Nanobody Substitutions Against Proteasome Subunit Beta 1 from Thermococcus onnurineus

Target, proteasome subunit beta 1 from Thermococcus onnurineus, numbered sequentially as shown: TTTVGIVCKDGVVLAADRRASLGNMVLSKEVTKVFQIDDHLALAGAGSVGDILSLVRLLRAEVKLYRAKVGREISVKALATLTSNILHGSRFMPYFGWFLIAGYDEKPALYSLDMAGGVTEDKFTAAGSGMELAFAVLEDGYKDDINVEEGVKLALKAIKIATRRDVFTGDGITLVTVTEEGYRELNREEIEALLK

Starting nanobody, numbered sequentially as shown: QVQLQESGGGLVQAGGSLRLSCAASGSDISVFAMGWYRQAPGKEREQVAGIKLSGRTSYADSVKGRFTISRDNDTVYLQMNSLKPEDTAVYYCAALIVQVGNVITARNYWGQGTQVTVSS

Computed backbone of the complex, before any changes:
């Protein structure tokens, strides 16, 4: 698995591959690893699919309840803090995964979370078995004034390169953007056009 | 207020069985994970069993095959079979609970504990 997040001046990009493995065997080639949490929030997970899905379902429900009860949208930072507290509180039965939380409240933001609930805010990051390969691409291509269109191309390149050398990364790319206009997933045709 | 209420402890002869239960209650709560801990006199509190929202379970080596944790909504159960004097302890329910109020929180809560005594 390789996940990538990139903060751009007009939004945030979140991308992942589509492969699930069991040991040396490819178990599935159409796994979703990037999830919409709400109109302004996205999550990407590397690790145990069951743990990731359980967390996503809970976060979706809690965000909706928060909006209904409090009357405002939860911030990206507040979602990251909540997720960190859940992961830290579960350390006696750890959730096996690394999570990226991305979104757009008053500005685009990206947080990475480890299994112990450690939280880092970053301009760009990667997680999963292919993260070192993705980091090399991100370090080379990232610039402070990057926009979403440029960020999308950089994220696609990072996943594509990781696919070449990480046996647990592959079988296509899921890519989403979160901007002031909300959450959008790029379709296959858009992704193919950008890779050429 | 979030509360955990335990029940089912007591005195039992070696080889016997007990079933502990623990119910979580509170306004706008979601119970993410639940488990059981125990503390014998003069010893540190130790994890006995846990269960995640996904249904995955874990057990201490000392109770594997004898204890079974299960969950029904916001209630967790511990079926304790083939009890030994070494199982004598105060058993505590613990839960990781998400609550939505003016802020959204995730915290671990503990029950008051229930005494289990296994006689020779």
């Amino acid at each position: 698995t390789t996940t990538v997040g990139i903060v751009c001046k007009d939004g945030v990009v979140l991308a992942a591959d589509r492969r699930a493995s069991l040991g040396n065997m490819v178990l599935s080639k159409e796994v979703t690893k990037v999830f919409q949490i709400d109109d302004h929030l996205a999550l990407a997970g590397a690790g145990s699919v069951g743990d990731i899905l359980s967390l996503v379902r809970l976060l979706r429900a809690e965000v909706k309840l928060y909006r209904a009860k409090v009357g405002r949208e939860i911030s990206v930072k507040a979602l990251a803090t909540l997720t960190s507290n859940i992961l830290h509180g579960s350390r006696f039965m750890p959730y096996f995964g690394w999570f990226l939380i991305a979104g757009y409240d008053e500005k685009p933001a990206l947080y990475s979370l480890d299994m112990a609930g450690g939280v880092t805010e970053d301009k760009f990051t990667a997680a999963g078995s292919g993260m070192e390969l993705a980091f090399a691409v991100l370090e080379d291509g990232y610039k402070d004034d990057i926009n979403v269109e440029e960020g999308v191309k950089l994220a696609l390149k990072a996943i594509k390169i990781a696919t070449r050398r990480d046996v647990f990364t592959g079988d296509g790319i899921t890519l989403v953007t979160v901007t002031e206009e909300g959450y959008r997933e790029l379709n296959r045709e858009e992704i193919e056009a950008l890779l050429k | 207020q979030v509360q955990l209420q335990e029940s089912g402890g007591g005195l039992v002869q070696a080889g016997g069985s007990l079933r502990l239960s623990c119910a979580a209650s509170g306004s706008d709560i979601s119970v993410f994970a639940m488990g059981w801990y125990r503390q014998a006199p003069g010893k540190e509190r130790e994890q006995v069993a846990g269960i995640k929202l996904s249904g995955r379970t874990s057990y201490a080596d000392s109770v594997k095959g004898r204890f079974t944790i299960s969950r029904d909504n916001d209630t967790v159960y511990l079926q304790m079979n083939s009890l030994k004097p070494e199982d004598t302890a105060v058993y505590y329910c613990a839960a990781l609970i998400v609550q939505v109020g003016n802020v959204i929180t995730a915290r671990n809560y503990w029950g008051q504990g229930t005494q289990v005594t296994v006689s020779s």

The structures and the binding changes alike come from computation, in which a model scores predicted interfaces; nothing here is measured.

1. What does p.Ala106Tyr, in CDR3, do to the working design, which at this point is the starting nanobody? Prediction: the mutant is predicted to bind far worse, so the working design is kept. Ala106 packs against the target's Asn85 and Ile86, while Tyr106 has no reliable modelled position. Tyrosine is much larger than alanine, and there may be too little room for it.

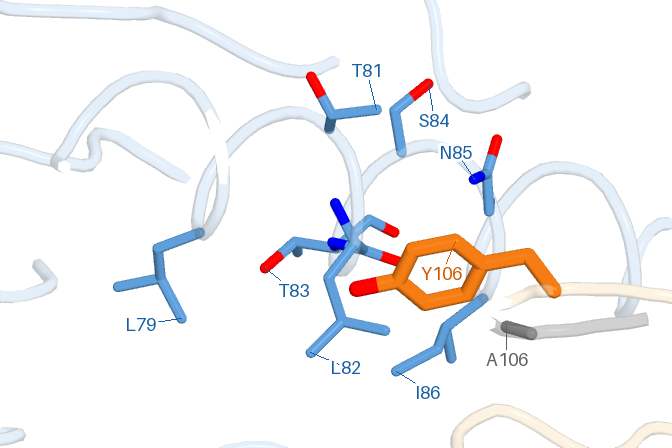
Binder residue 106 with p.Ala106Tyr laid onto the earlier pose (old side chain gray, new one orange), near target residues Asn85 and Ile86 (blue). Each close-up shows one of several predicted models, with close polar atoms joined by dashes; the description keeps to bonds found in a majority of the models.

2. How does the working design respond to p.Lys52Tyr in CDR2 together with p.Leu96Ser in CDR3? Prediction: this double mutant is predicted to bind far worse and is dropped. Lys52 forms a salt bridge with the target's Asp51, and its side chain hydrogen-bonds to the backbone of Met93 and Pro94. Leu96 packs on the target's Ile86, Gly89 and Ser90. The new contacts are not confidently modelled; losing a positive charge and an apolar side chain may both matter, and the pair cannot be separated.

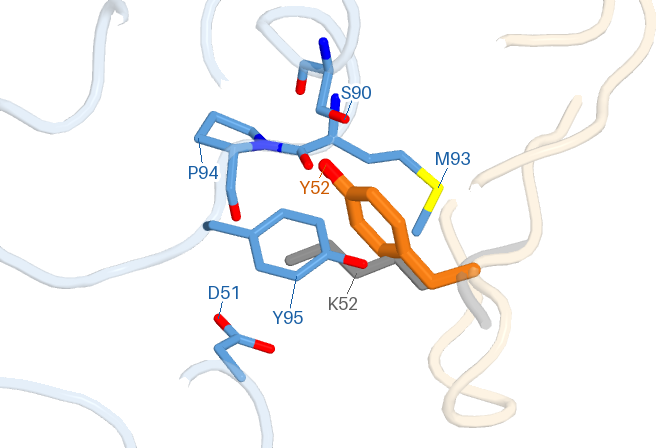
p.Lys52Tyr laid onto the earlier pose, with target residues Asp51, Met93, Pro94 and Tyr95.

3. What follows from p.Phe32Leu in CDR1 combined with p.Lys52Pro in CDR2? Prediction: the mutant is predicted to bind worse, and neither substitution is carried forward. Phe32 packs against the target's Leu58, Ile86 and Tyr95, and Lys52 makes the polar contacts already described. Proline cannot replace lysine's charge, a possible reason for the loss, but the model places neither new residue securely and the share of each is unknown.

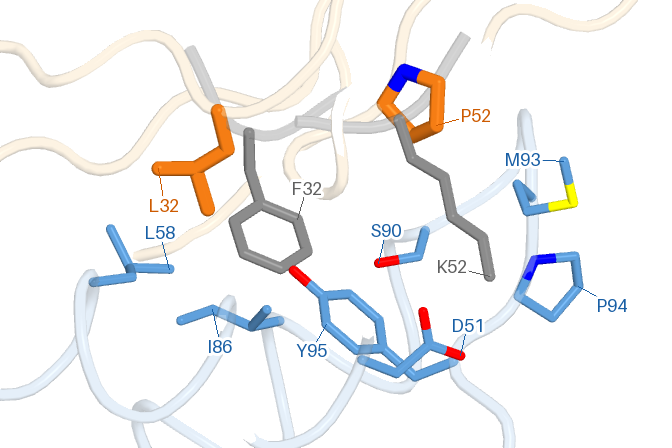
p.Phe32Leu and p.Lys52Pro, with target residues Asp51, Leu58, Ile86, Met93 and Tyr95.

4. Can histidine stand in for the same CDR1 phenylalanine, as p.Phe32His? Prediction: it is predicted to bind far worse, leaving the working design unchanged. The phenylalanine lies against the target's Leu58, Ile86 and Tyr95; the histidine's contacts are uncertain. Histidine is more polar, which may suit these largely apolar neighbours poorly.

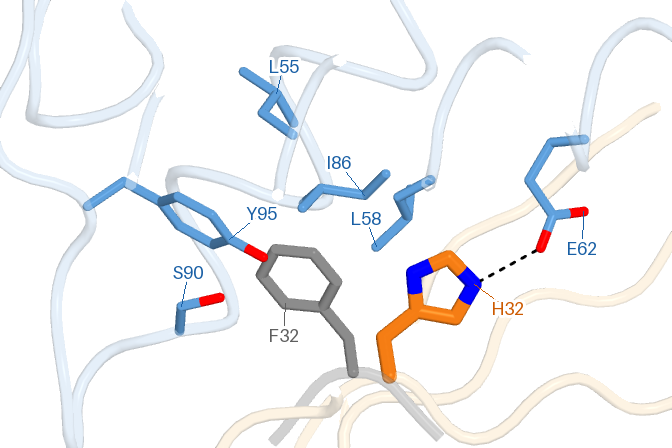
p.Phe32His, with target residues Leu58, Glu62, Ile86 and Tyr95.

5. Does the hydroxyl of the binder's Ser54, in CDR2, matter when p.Ser54Ala removes it? Prediction: the mutant is predicted to bind worse, and Ser54 stays. Before the change, this serine only grazes the target's Asp51 and Ser54. Alanine is less polar, which may count beside these two polar residues, but such slight contact explains little and the new arrangement is unclear.

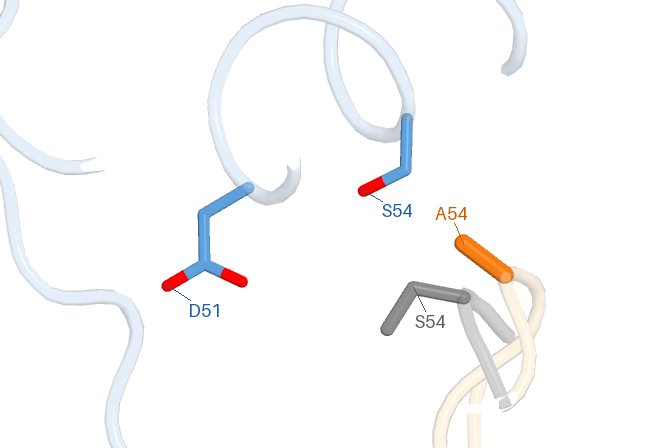
p.Ser54Ala in the binder, with target residues Asp51 and Ser54.

6. What if p.Asp28Met in CDR1 is paired with p.Ile51Gly in CDR2? Prediction: together they are predicted to bind far worse, and both are discarded. Asp28 forms a salt bridge with the target's Lys69 and also packs on Leu65 and Lys69; Ile51 has only a faint contact with Met93. Methionine carries no charge to pair with Lys69, a plausible cost. The replacements have no trustworthy placement, and their effects remain entangled.

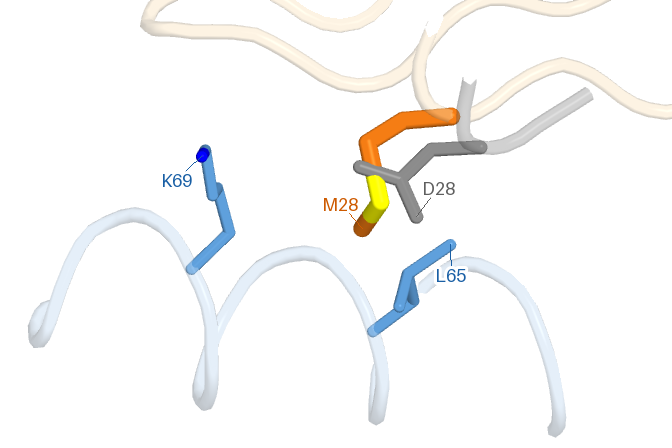
p.Asp28Met, with target residues Leu65 and Lys69.

7. How does p.Lys52Gly in CDR2 fare alongside p.Ile104Pro in CDR3? Prediction: the mutant is predicted to bind far worse, so the working design stands. Lys52 supplies the salt bridge to the target's Asp51 and the hydrogen bonds to the backbone of Met93 and Pro94, while Ile104 packs on Glu62, Tyr66 and Leu82. Glycine has no side chain to make the lysine's contacts, which may contribute, but the new pose is doubtful and the two changes are not isolated.

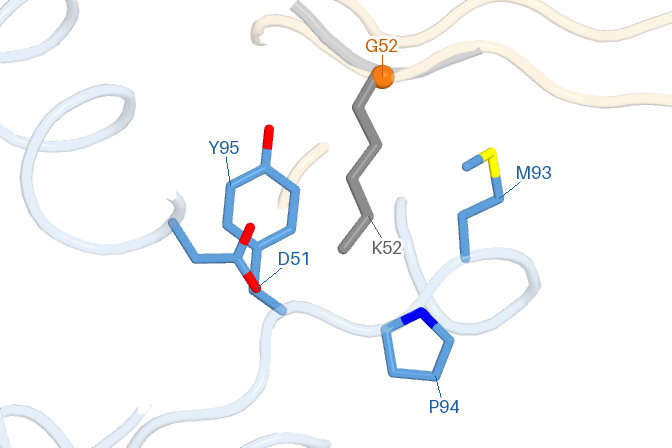
p.Lys52Gly laid onto the earlier pose, with target residues Asp51, Met93, Pro94 and Tyr95.

8. Are positive charges tolerated in CDR3 when p.Leu96Lys and p.Thr105Arg are made together? Prediction: this mutant is predicted to bind far worse and goes no further. Leu96 packs on the target's Ile86, Gly89 and Ser90, and Thr105 makes only marginal contact with Leu82. A charged lysine may fit less well than leucine beside Ile86, though the new contacts are unresolved and neither substitution can be blamed alone.

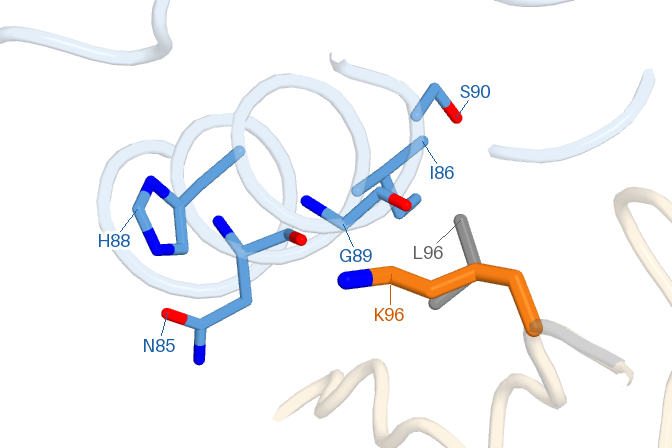
p.Leu96Lys laid onto the earlier pose, with target residues Ile86, Gly89 and Ser90.

9. What changes with p.Ala33Leu in CDR1 and p.Asn108Thr in CDR3? Prediction: the double mutant is predicted to bind far better and becomes the working design, carrying both substitutions. Ala33 has no steady target contact, whereas Leu33 packs on the target's Ser90; residue 108 grazes Gly89 before and after. Phe32 gains packing on Glu62 but loses Tyr95, and Lys52 loses its salt bridge with Asp51. The larger apolar Leu33 may help, although the pair was not tested separately.

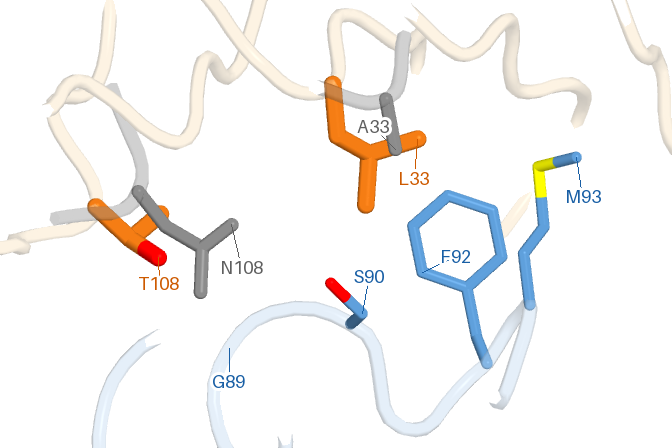
p.Ala33Leu and p.Asn108Thr, with target residues Gly89, Ser90, Phe92 and Met93.

10. Is the side chain of Asn102, in CDR3, dispensable, as p.Asn102Gly asks? Prediction: the mutant is predicted to bind far worse, and asparagine is retained. Asn102 only lightly touches the target's Tyr66, Val70 and Arg72, and Gly102 has no well-defined pose. Glycine removes a polar side chain, but these weak contacts do not account for so large a loss.

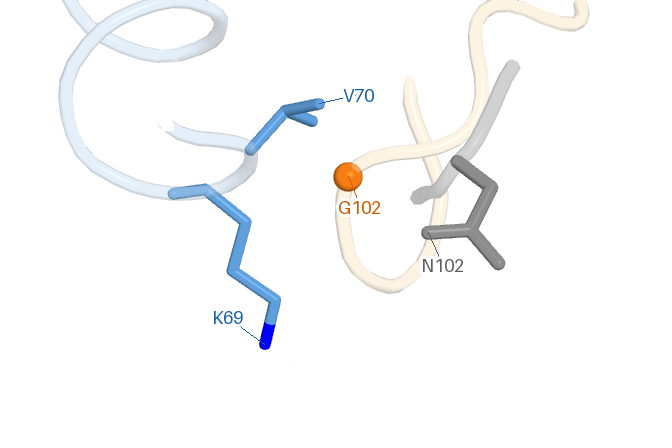
p.Asn102Gly laid onto the earlier pose, with target residues Lys69 and Val70.

11. With Leu33 now in place, what does p.Phe32Val do in CDR1? Prediction: it is predicted to bind better, and Val32 enters the working design. Phe32 packs on the target's Leu58, Glu62 and Ile86; Val32 keeps only Leu58. Elsewhere, Leu33 gains packing on Met93 and Leu96 on Ser90. Valine stays apolar while being smaller, which may let its neighbours settle closer to the target.

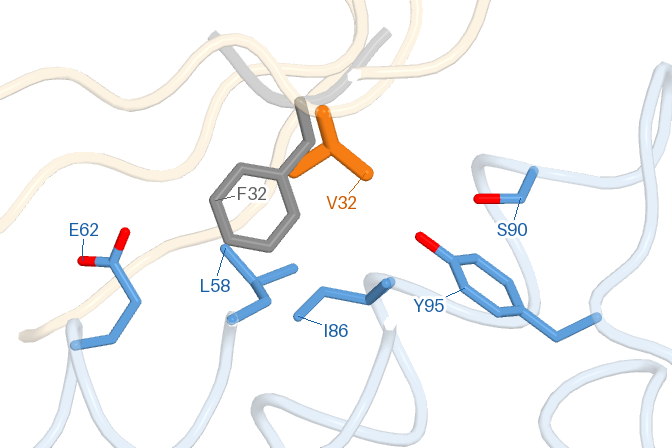
p.Phe32Val, with target residues Leu58, Glu62, Ile86 and Ser90.

12. What is the effect of p.Gly50Phe in CDR2 with p.Val100Arg in CDR3? Prediction: the mutant is predicted to bind better, and both substitutions join the working design. Gly50 barely meets the target's Phe92 and Met93, while Phe50 packs on Phe92. Val100 packs on Leu65, Tyr66 and Lys69, with a backbone hydrogen bond to Lys69; Arg100 keeps Leu65 and Tyr66 and adds a salt bridge with Glu62. The backbone of Asn102 also gains hydrogen bonds to Tyr66 and Arg72. Opposite charges at Arg100 and Glu62 offer one likely reason, but credit cannot be divided.

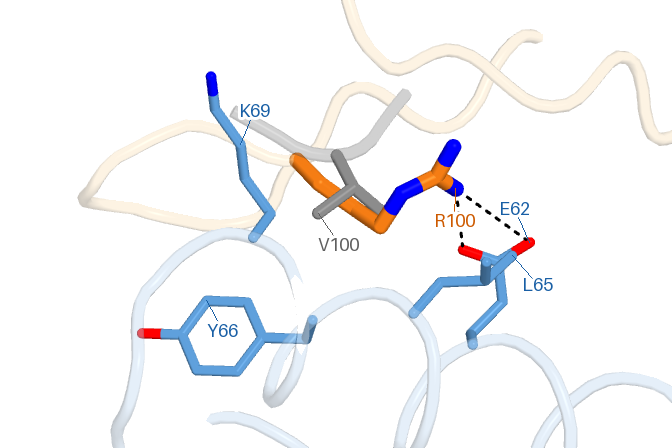
p.Val100Arg, with target residues Glu62, Leu65, Tyr66 and Lys69.

13. Can p.Ile104His, in CDR3, keep the contacts of the isoleucine? Prediction: the mutant is predicted to bind far worse, so Ile104 remains. Ile104 packs on the target's Tyr66, Ile74 and Leu82; His104 retains Tyr66 and Leu82 but loses Ile74. Both backbone hydrogen bonds from Asn102 also disappear. Histidine's greater polarity is a plausible handicap beside Ile74 and Leu82.

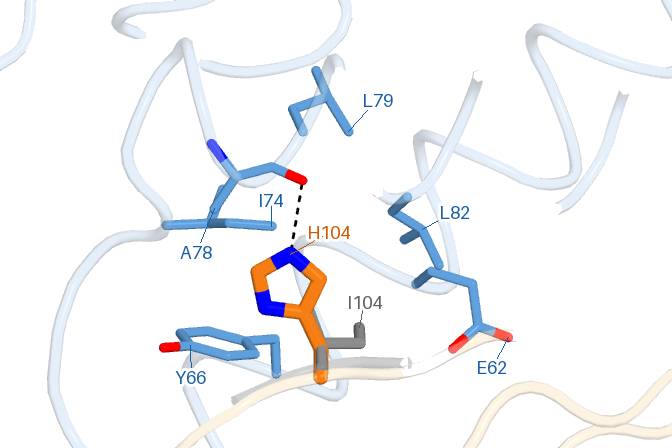
p.Ile104His, with target residues Tyr66, Ile74 and Leu82.

14. Is the small step of p.Ala106Ser acceptable in CDR3? Prediction: it is predicted to bind far worse, and the working design keeps Ala106. The alanine packs on the target's Asn85; the serine makes only slight contact with Leu82, Asn85 and Ile86. Serine's added polarity may be unwelcome, yet the modest shift in contacts does not explain the size of the drop.

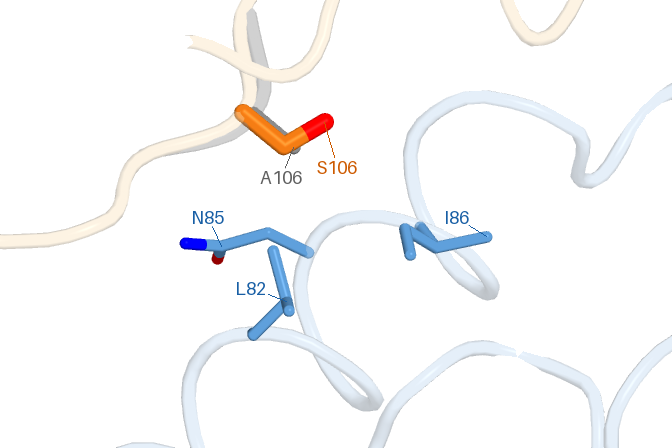
p.Ala106Ser, with target residues Leu82, Asn85 and Ile86.

15. What happens when p.Ser58Glu in CDR2 accompanies p.Arg100Gln in CDR3? Prediction: this mutant is predicted to bind far worse, and neither substitution is adopted. Residue 58 packs on the target's Met93 either way. Arg100 has a salt bridge with Glu62; Gln100 replaces it with side-chain hydrogen bonds to Glu62, including its backbone, and still packs on Leu65 and Tyr66. Asn102 loses its backbone hydrogen bond to Arg72. The missing positive charge may hurt, but p.Ser58Glu could also contribute.

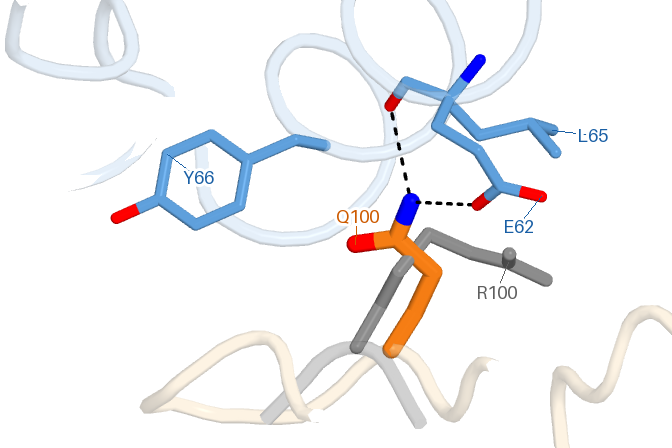
p.Arg100Gln, with target residues Glu62, Leu65 and Tyr66.

16. How do p.Lys52Val in CDR2 and p.Ala106Arg in CDR3 perform together? Prediction: the mutant is predicted to bind far worse and is set aside. Lys52 now hydrogen-bonds through its side chain to the backbone of Met93 and packs on Met93 and Tyr95, while Ala106 packs on Asn85. Valine cannot make that side-chain hydrogen bond, and arginine is far bulkier than alanine; either could be costly, but neither is confidently placed.

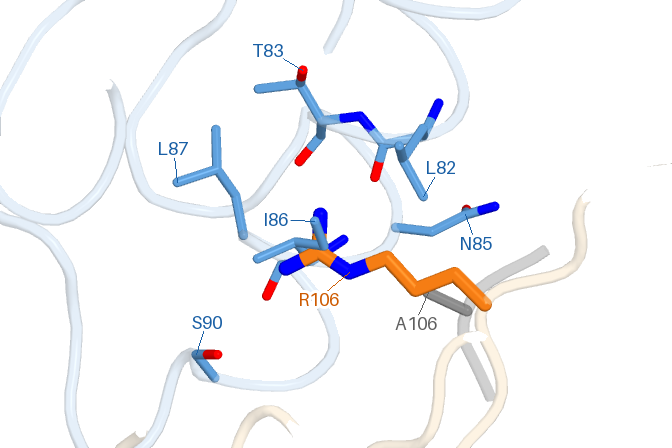
p.Ala106Arg laid onto the earlier pose, with target residues Leu82, Asn85, Ile86 and Ser90.

17. What do p.Phe50Tyr in CDR2 and p.Arg100Glu in CDR3 do as a pair? Prediction: they are predicted to bind far worse, and the working design is unchanged. Phe50 packs on the target's Phe92, but Tyr50 merely brushes Met93. Arg100's salt bridge with Glu62 gives way to two like charges close together, and packing on Tyr66 is lost. Charge repulsion is a likely contributor, though the tyrosine's share is unknown.

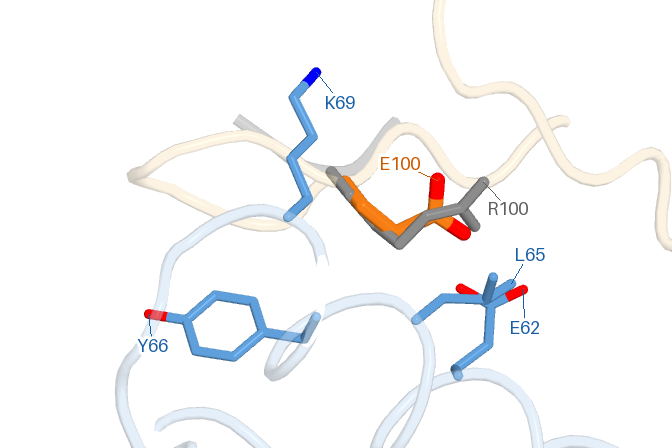
p.Arg100Glu, with target residues Glu62, Leu65, Tyr66 and Lys69.

18. Does p.Leu53Phe in CDR2 combine well with p.Ile104Val in CDR3? Prediction: the mutant is predicted to bind worse, so both original residues stay. Leu53 hardly contacts the target's Leu58, whereas Phe53 packs on it. Val104 keeps Tyr66 and Leu82 but loses Ile74. Valine is smaller than isoleucine, which may explain that lost contact, but the overall result belongs to the pair.

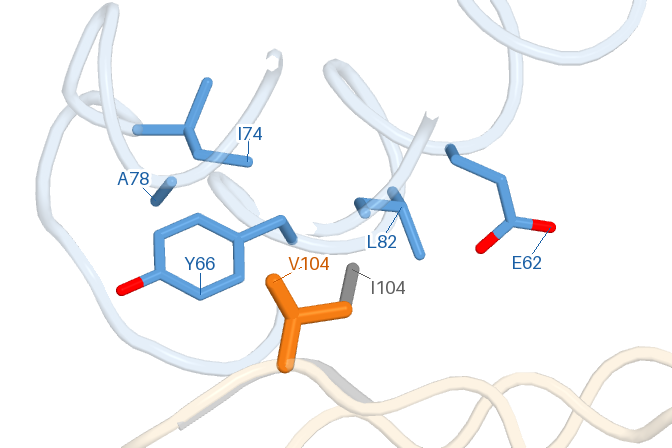
p.Ile104Val, with target residues Glu62, Tyr66, Ile74 and Leu82.

Which design is best overall? It is the mutant that added p.Gly50Phe and p.Val100Arg to p.Ala33Leu, p.Asn108Thr and p.Phe32Val. It is predicted to bind far better than the starting nanobody.

Final design: QVQLQESGGGLVQAGGSLRLSCAASGSDISVVLMGWYRQAPGKEREQVAFIKLSGRTSYADSVKGRFTISRDNDTVYLQMNSLKPEDTAVYYCAALIVQRGNVITARTYWGQGTQVTVSS

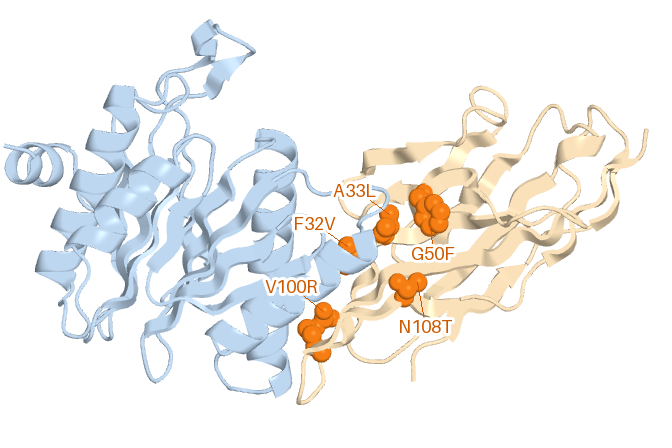
The whole final complex, with the target pale blue, the nanobody pale orange and the side chains that differ from the start as orange spheres.

What does this target want from a binder? The predictions favor apolar side chains at 32 and 33: valine at 32, where histidine fails, and leucine at 33, though leucine was tested only with p.Asn108Thr. At 50, phenylalanine packs on the target's Phe92, and at 100, arginine pairs with Glu62. These two arrived together, and later changes at 100 were also paired, so their separate value is uncertain.

CDR3 appears exacting. Ala106 is best left alone, since tyrosine and even serine are each predicted to bind far worse. Ile104 should stay, as histidine alone is strongly unfavorable and valine is worse in a pair. Asn102 should also stay, although its contacts do not fully show why. Leu96 is best kept apolar, with the caution that serine and lysine were tried there only in pairs.

In CDR2, Lys52 looks valuable for its side-chain hydrogen bond to the backbone of Met93; all four replacements fail, always with a partner. Ser54 is also worth keeping. In CDR1, Asp28 offers a negative charge to Lys69, but its replacement was tested only in a pair. The predictions favor avoiding negative charge near Glu62, polar replacements in apolar contacts, and added bulk at 106.